# Side-chain changes in a minibinder for a Roseovarius response regulatory protein

The target was a response regulatory domain-containing protein from an unclassified Roseovarius.

Target sequence: MATRRVLILEDQNVVALDVASMLEDKGYTPVIVCNSAEGANRAIDLALPDLGIVDLGRRERRKRIDTAARLAVHARPVLFLTDGANPLSDLPEAMRDYDIIVKPFSDTCVLRTVESLVLGKGAQGLDLPGEAAALSRATPDTPEGRLS

Starting binder: MAVNFEKYLKDYEEYEDLKKDIREYNRMVYESAMRSDYLSEEELEEEKRKIEEKERSLEEKYRKLWDEVIRRRRR

Every structure and outcome here is a computed prediction, and none has been checked in the lab.

## N26L, K48E, S57E and Y62F

This variant seemed, in the predictions, to bind more strongly than the starting design. The binder's N26, in helix 2, had hydrogen-bonded to target D18. Leucine gave up that bond but lay against target V14, V15 and D18, plausibly a better match for the greasy valines. Binder R23 gained a salt bridge to target D18, though binder M1 lost its hydrogen bonds to target N35.

In binder helix 3, F62 touched target N13 and L17 as tyrosine had, while positions 48 and 57 stayed off the interface. No substitution could be credited alone, and all four entered the baseline, the best design so far.

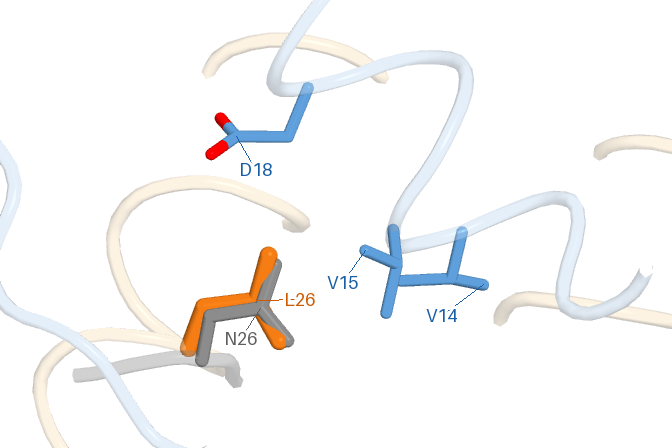
N26L with the old binder laid onto the new pose, showing the old side chain in gray, the new one in orange and target V14, V15 and D18 in blue. Only one of the repeated predictions is pictured each time, with dashes for its possible hydrogen bonds; the text goes by what most predictions agree on, which may be fewer bonds.

## L18I, Y30L and L58W

My read on this combination was a large predicted loss in affinity. No reliable bound arrangement emerged, so the new contacts were unknown. In the baseline, binder Y30 had covered target P104, F105 and S106, L18 had rested on target L17, and L58 had grazed target V14. Losing the ring or adding a bulky tryptophan could each have spoiled the fit.

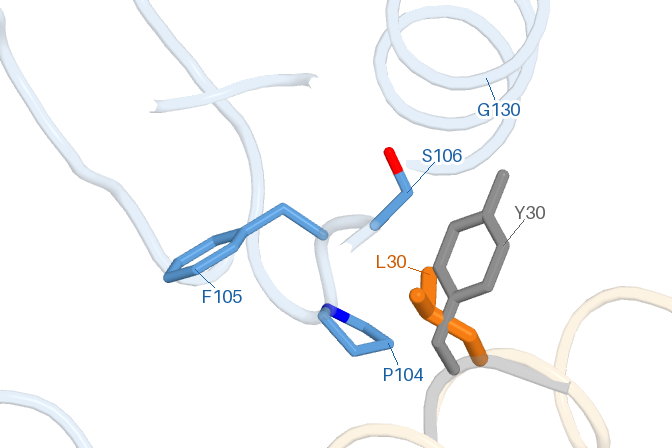
Y30L laid onto the baseline's pose, near target P104, F105 and S106.

## E6D, L26R and Y30F

For predicted binding, these substitutions were very harmful. Binder R26 formed salt bridges with target D18 and D107, but abandoned the valines that leucine had covered. The binder shifted: its F30 kept only target S106, and its D6 sat near the like charge of target E24. The new salt bridges apparently could not make up for the other changes.

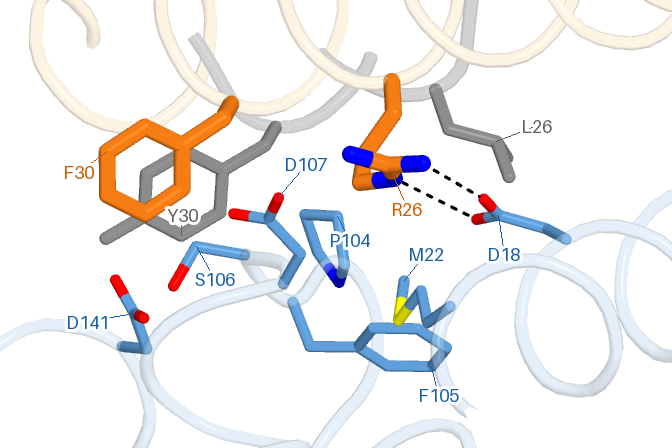
L26R and Y30F, with target D18, M22, P104, F105, S106 and D107.

## V3M, A33D and F62S

This variant's modelled engagement with the target faded sharply, leaving no trustworthy pose. Binder V3 had formed a backbone hydrogen bond with target V33, which methionine could in principle also make. Likelier culprits were a charge at binder position 33, where alanine had touched the nonpolar target P104, and removal of the binder's F62 ring from target N13 and L17.

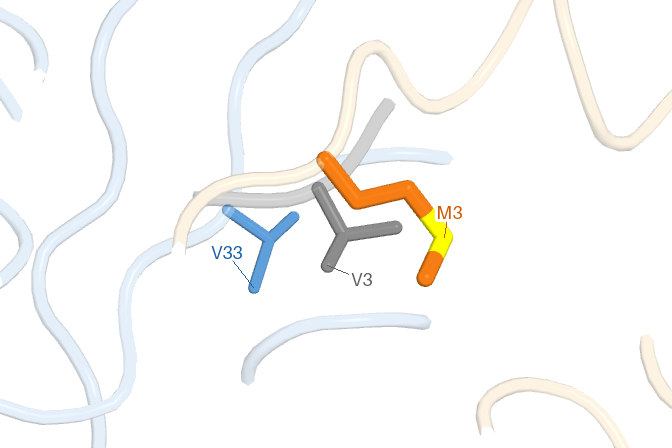
V3M beside target V33.

## Y8E

Y8E appeared to bind more strongly than the baseline in the model, and it was kept. Neither tyrosine nor glutamate at this spot in binder helix 1 made steady contact with the target. Nearby, binder F5 picked up target A16, so the effect may have been indirect.

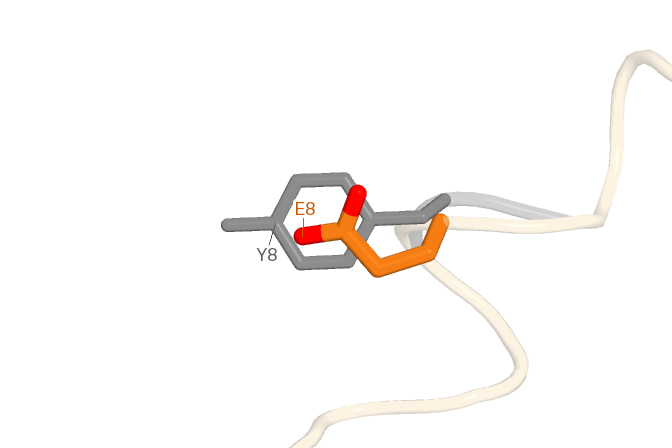
Y8E, with no target residue close enough to be drawn.

## K19H

I read K19H as a steep drop in predicted affinity. The lysine, in binder helix 2, had lain against target S21. Histidine kept that contact, added a hydrogen bond to it and reached target L17, while binder I22 lost touch with target D18. Perhaps a rigid, mostly neutral ring suited this acidic neighborhood less than a flexible, positive chain, but the contacts alone did not explain so large a loss.

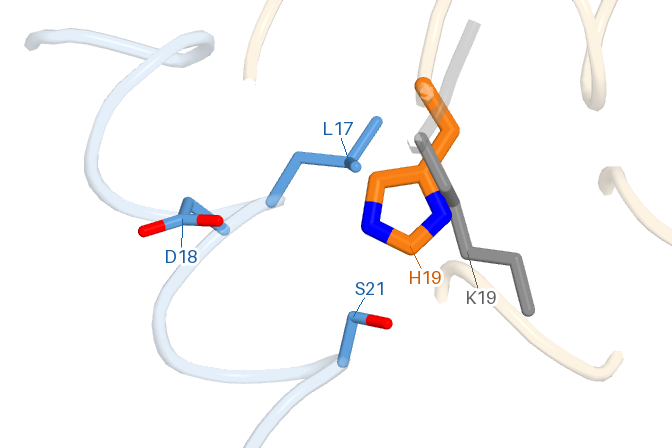
K19H with target L17, D18 and S21.

## E6D, L18M and Y30F

The computed effect of this trio on binding was severely damaging. Binder M18 lost leucine's light touch on target L17, and F30 held target P104 and F105 but not S106. Binder D6, like the glutamate before it, faced the negative charge of target E24. E6D and Y30F had now appeared together in two heavy losses, which cast suspicion on both without separating them.

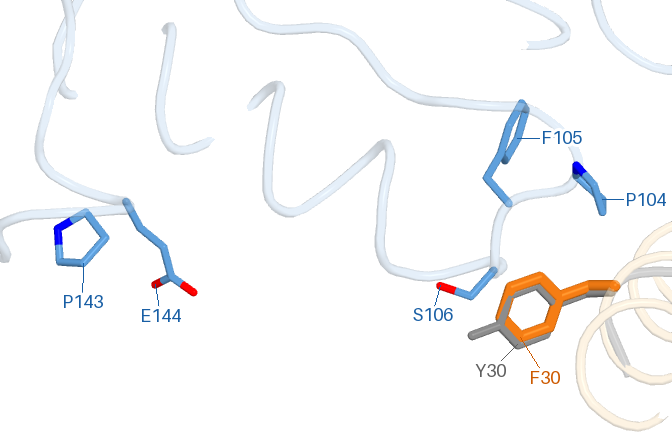
Y30F with target P104, F105 and S106.

## Y25W, V29L and E55A

Here, engagement with the target was predicted to weaken. The larger W25 and L29 in binder helix 2 found no new partners, still touching target V14 and P104 respectively, and position 55 remained out of contact. Meanwhile, binder R23 lost a salt bridge to target D107 and binder L26 slipped off target V14. The added bulk may have kept the helix from settling.

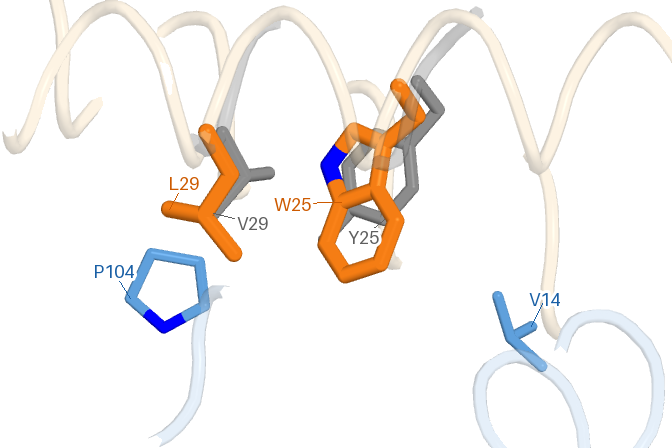
Y25W and V29L with target V14 and P104.

## A2V, V3A and I22A

This variant looked like a stronger binder than the baseline in the calculations. In the binder's N-terminal loop, V2 nestled against target C34 and G39, where alanine had only brushed the surface. Binder A3 preserved the backbone hydrogen bond to target V33, and M1 regained one to target N35.

In helix 2, binder A22 retained target L17 but gave up isoleucine's contacts with V14 and D18. A better-seated loop may have outweighed that sacrifice. All three substitutions were carried forward.

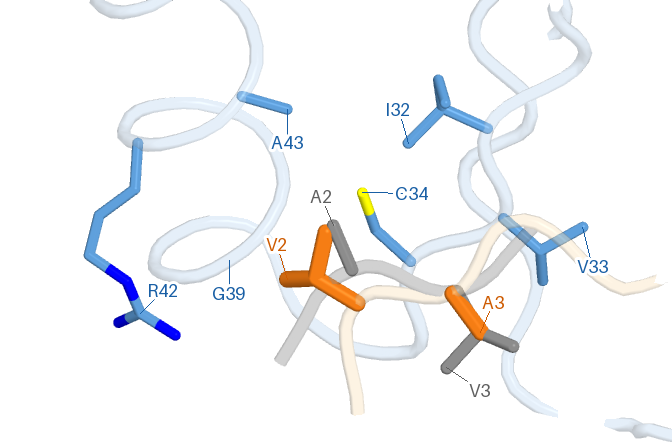
A2V and V3A with target I32, V33, C34 and G39.

## F5L, E6S and V29A

My reading of this set was a gain in predicted affinity. Binder S6 hydrogen-bonded to target E24, replacing a likely repulsion between two acids. The smaller binder L5 still covered target L17 and V33, though not A16, and binder A29 still met target P104. In helix 3, binder E55 and E59 gained contacts with target Q12. Relieving the charge clash was an appealing explanation, but it was never isolated. This variant became the baseline.

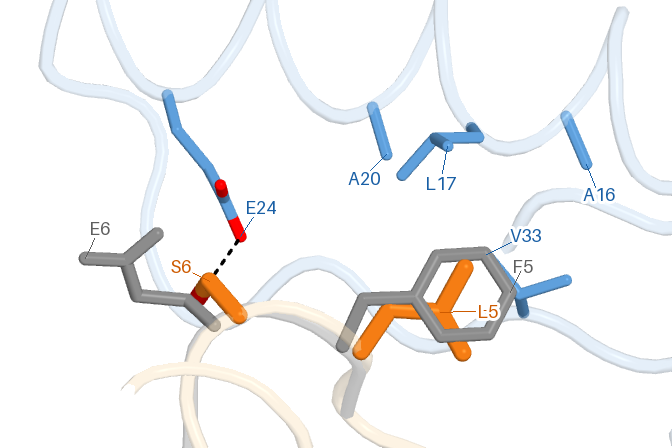
F5L and E6S with target A16, L17, E24 and V33.

## L18N, L26I, A29M and E55D

These changes were highly detrimental to modelled binding, and no dependable complex was found. Each disturbed an existing contact: binder L18 with target L17, L26 with target V15 and D18, A29 with target P104, and E55's hydrogen bond to target Q12. A polar group against leucine, altered branching, extra bulk or a shorter reach could each have contributed.

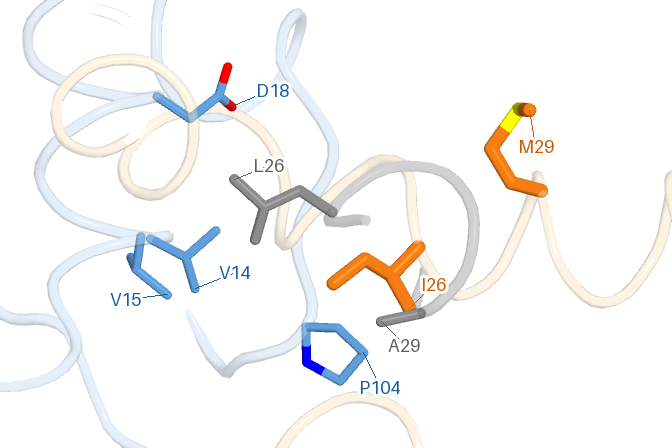
L26I and A29M laid onto the baseline's pose, near target V14, V15, D18 and P104.

## A3V, L18Y and A22V

The predicted hold on the target fell away steeply, again without a credible pose. Earlier baselines had accommodated valine at binder position 3 and the larger isoleucine at 22, where alanine now touched target V14. That made crowding by binder Y18 against target L17 a reasonable suspect, although the surroundings had changed since those designs.

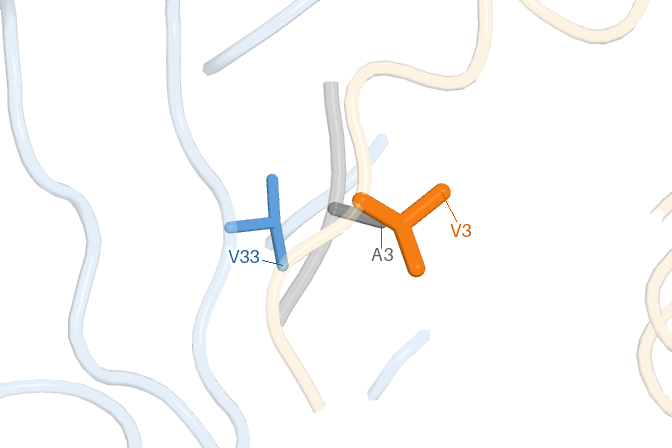
A3V beside target V33.

## Y25A

Y25A seemed to bind about as strongly as the baseline in the predictions, and it was not adopted. Alanine lost the tyrosine's contact with target V14. Binder L18 also let go of target L17, and binder E55 lost its hydrogen bond to target Q12. None of these contacts appeared essential.

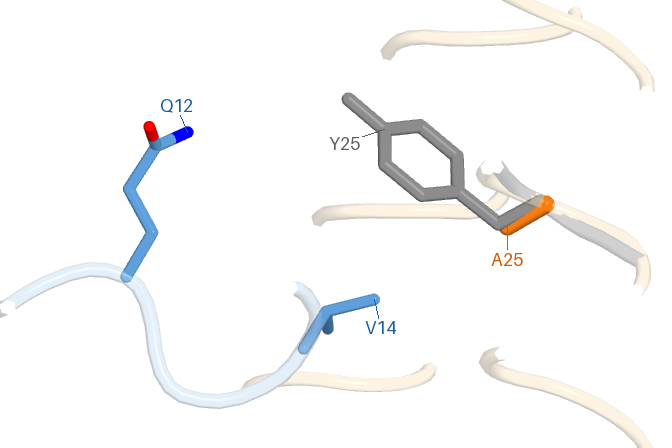
Y25A with target Q12 and V14.

## I70E

I read I70E as making no real difference to predicted affinity. This position, late in binder helix 3, had no steady target contact with either side chain, which probably explained why a new charge mattered so little. The baseline kept isoleucine.

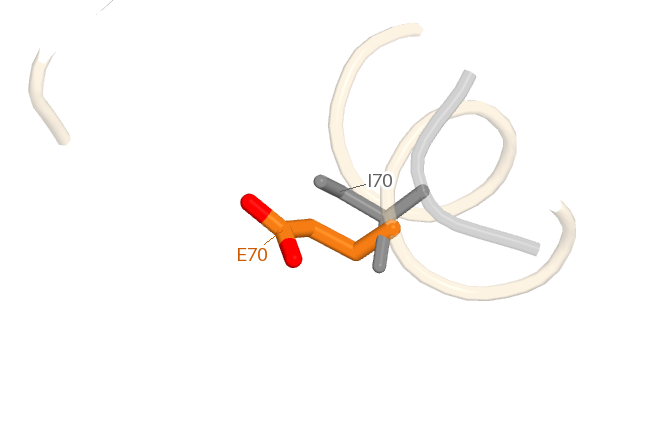
I70E, with no target residue within drawing range.

## A3L, Y25P, A33R and E55D

For computed binding, this group was deeply harmful, and the binder could not be placed with confidence. Since alanine had been tolerated at binder position 25, proline may have hurt by distorting helix 2, as it lacks a backbone NH. Binder R33 also brought bulk and charge to the site facing target P104. Any effects on binder position 3's bond to target V33, or position 55's to target Q12, could not be separated.

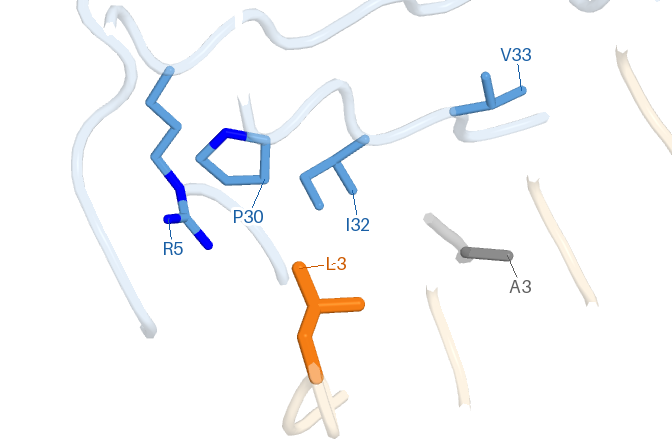
A3L laid onto the baseline's pose, near target P30, I32 and V33.

## Y15H, L18V and A33M

This variant's engagement with the target declined in the model. Binder V18 still touched target L17, and binder M33 still touched target P104. Binder H15 skimmed target L17 but lost tyrosine's faint contact with target E24. Such small differences offered no clear explanation.

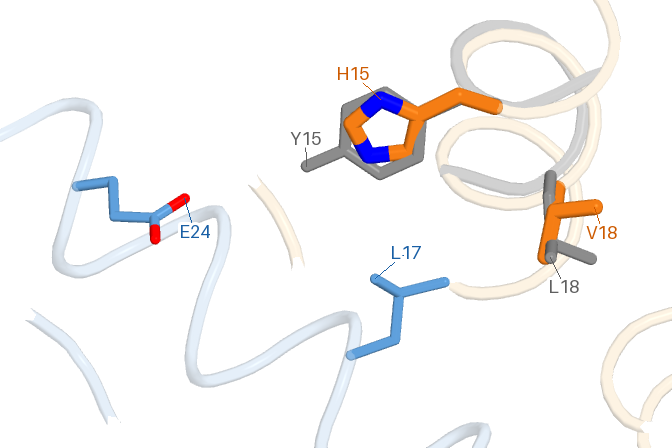
L18V and Y15H with target L17 and E24.

## K20R

K20R appeared to match the baseline in predicted binding strength. The swap preserved a positive charge in binder helix 2, and neither side chain steadily touched the target. Lysine stayed.

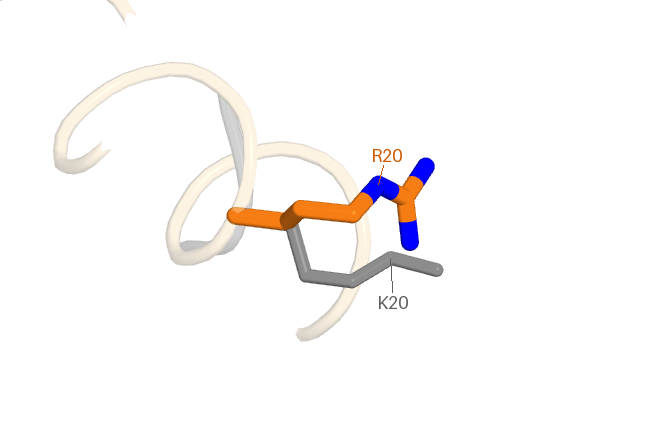
K20R, with no target residue near enough to show.

## What this target wants from a binder

The best design overall was the F5L, E6S and V29A variant, which also carried A2V, V3A, Y8E, I22A, N26L, K48E, S57E and Y62F. It was predicted to bind far better than the start, with a confidently modelled interface.

Final binder: MVANLSKELKDYEEYEDLKKDAREYLRMAYESAMRSDYLSEEELEEEERKIEEKERELEEKFRKLWDEVIRRRRR

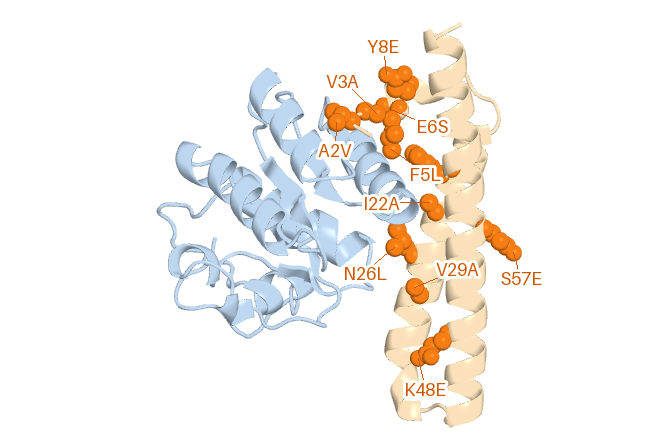
The final complex, with the target in pale blue, the binder in pale orange and side chains that differ from the start as orange spheres.

The predictions favored an N-terminal loop in which the backbones of binder M1 and A3 bonded to target N35 and V33, with a compact nonpolar V2 against target C34 and G39. Next came a hydrophobic binder L5 on target L17 and V33, and a neutral, polar S6 facing target E24.

Binder helix 2 carried much of the interface. The favored pattern placed leucines at 18 and 26 against target L17 and V15, alanine at 22 by target V14, and alanines at 29 and 33 against target P104. Binder Y30 spanned target P104 to S106, while R23 paired with the acidic target D18 and D107. From helix 3, binder E59 hydrogen-bonded to target N13 and the backbone there, with L58 and F62 resting on target V14 and N13.

The clearest thing to avoid was histidine in place of binder K19. Because the other losses involved grouped substitutions, their warnings were softer: the predictions leaned against replacing binder L18 or Y30, an acid at 6, proline at 25, arginine at 26, and bulk or charge facing target P104.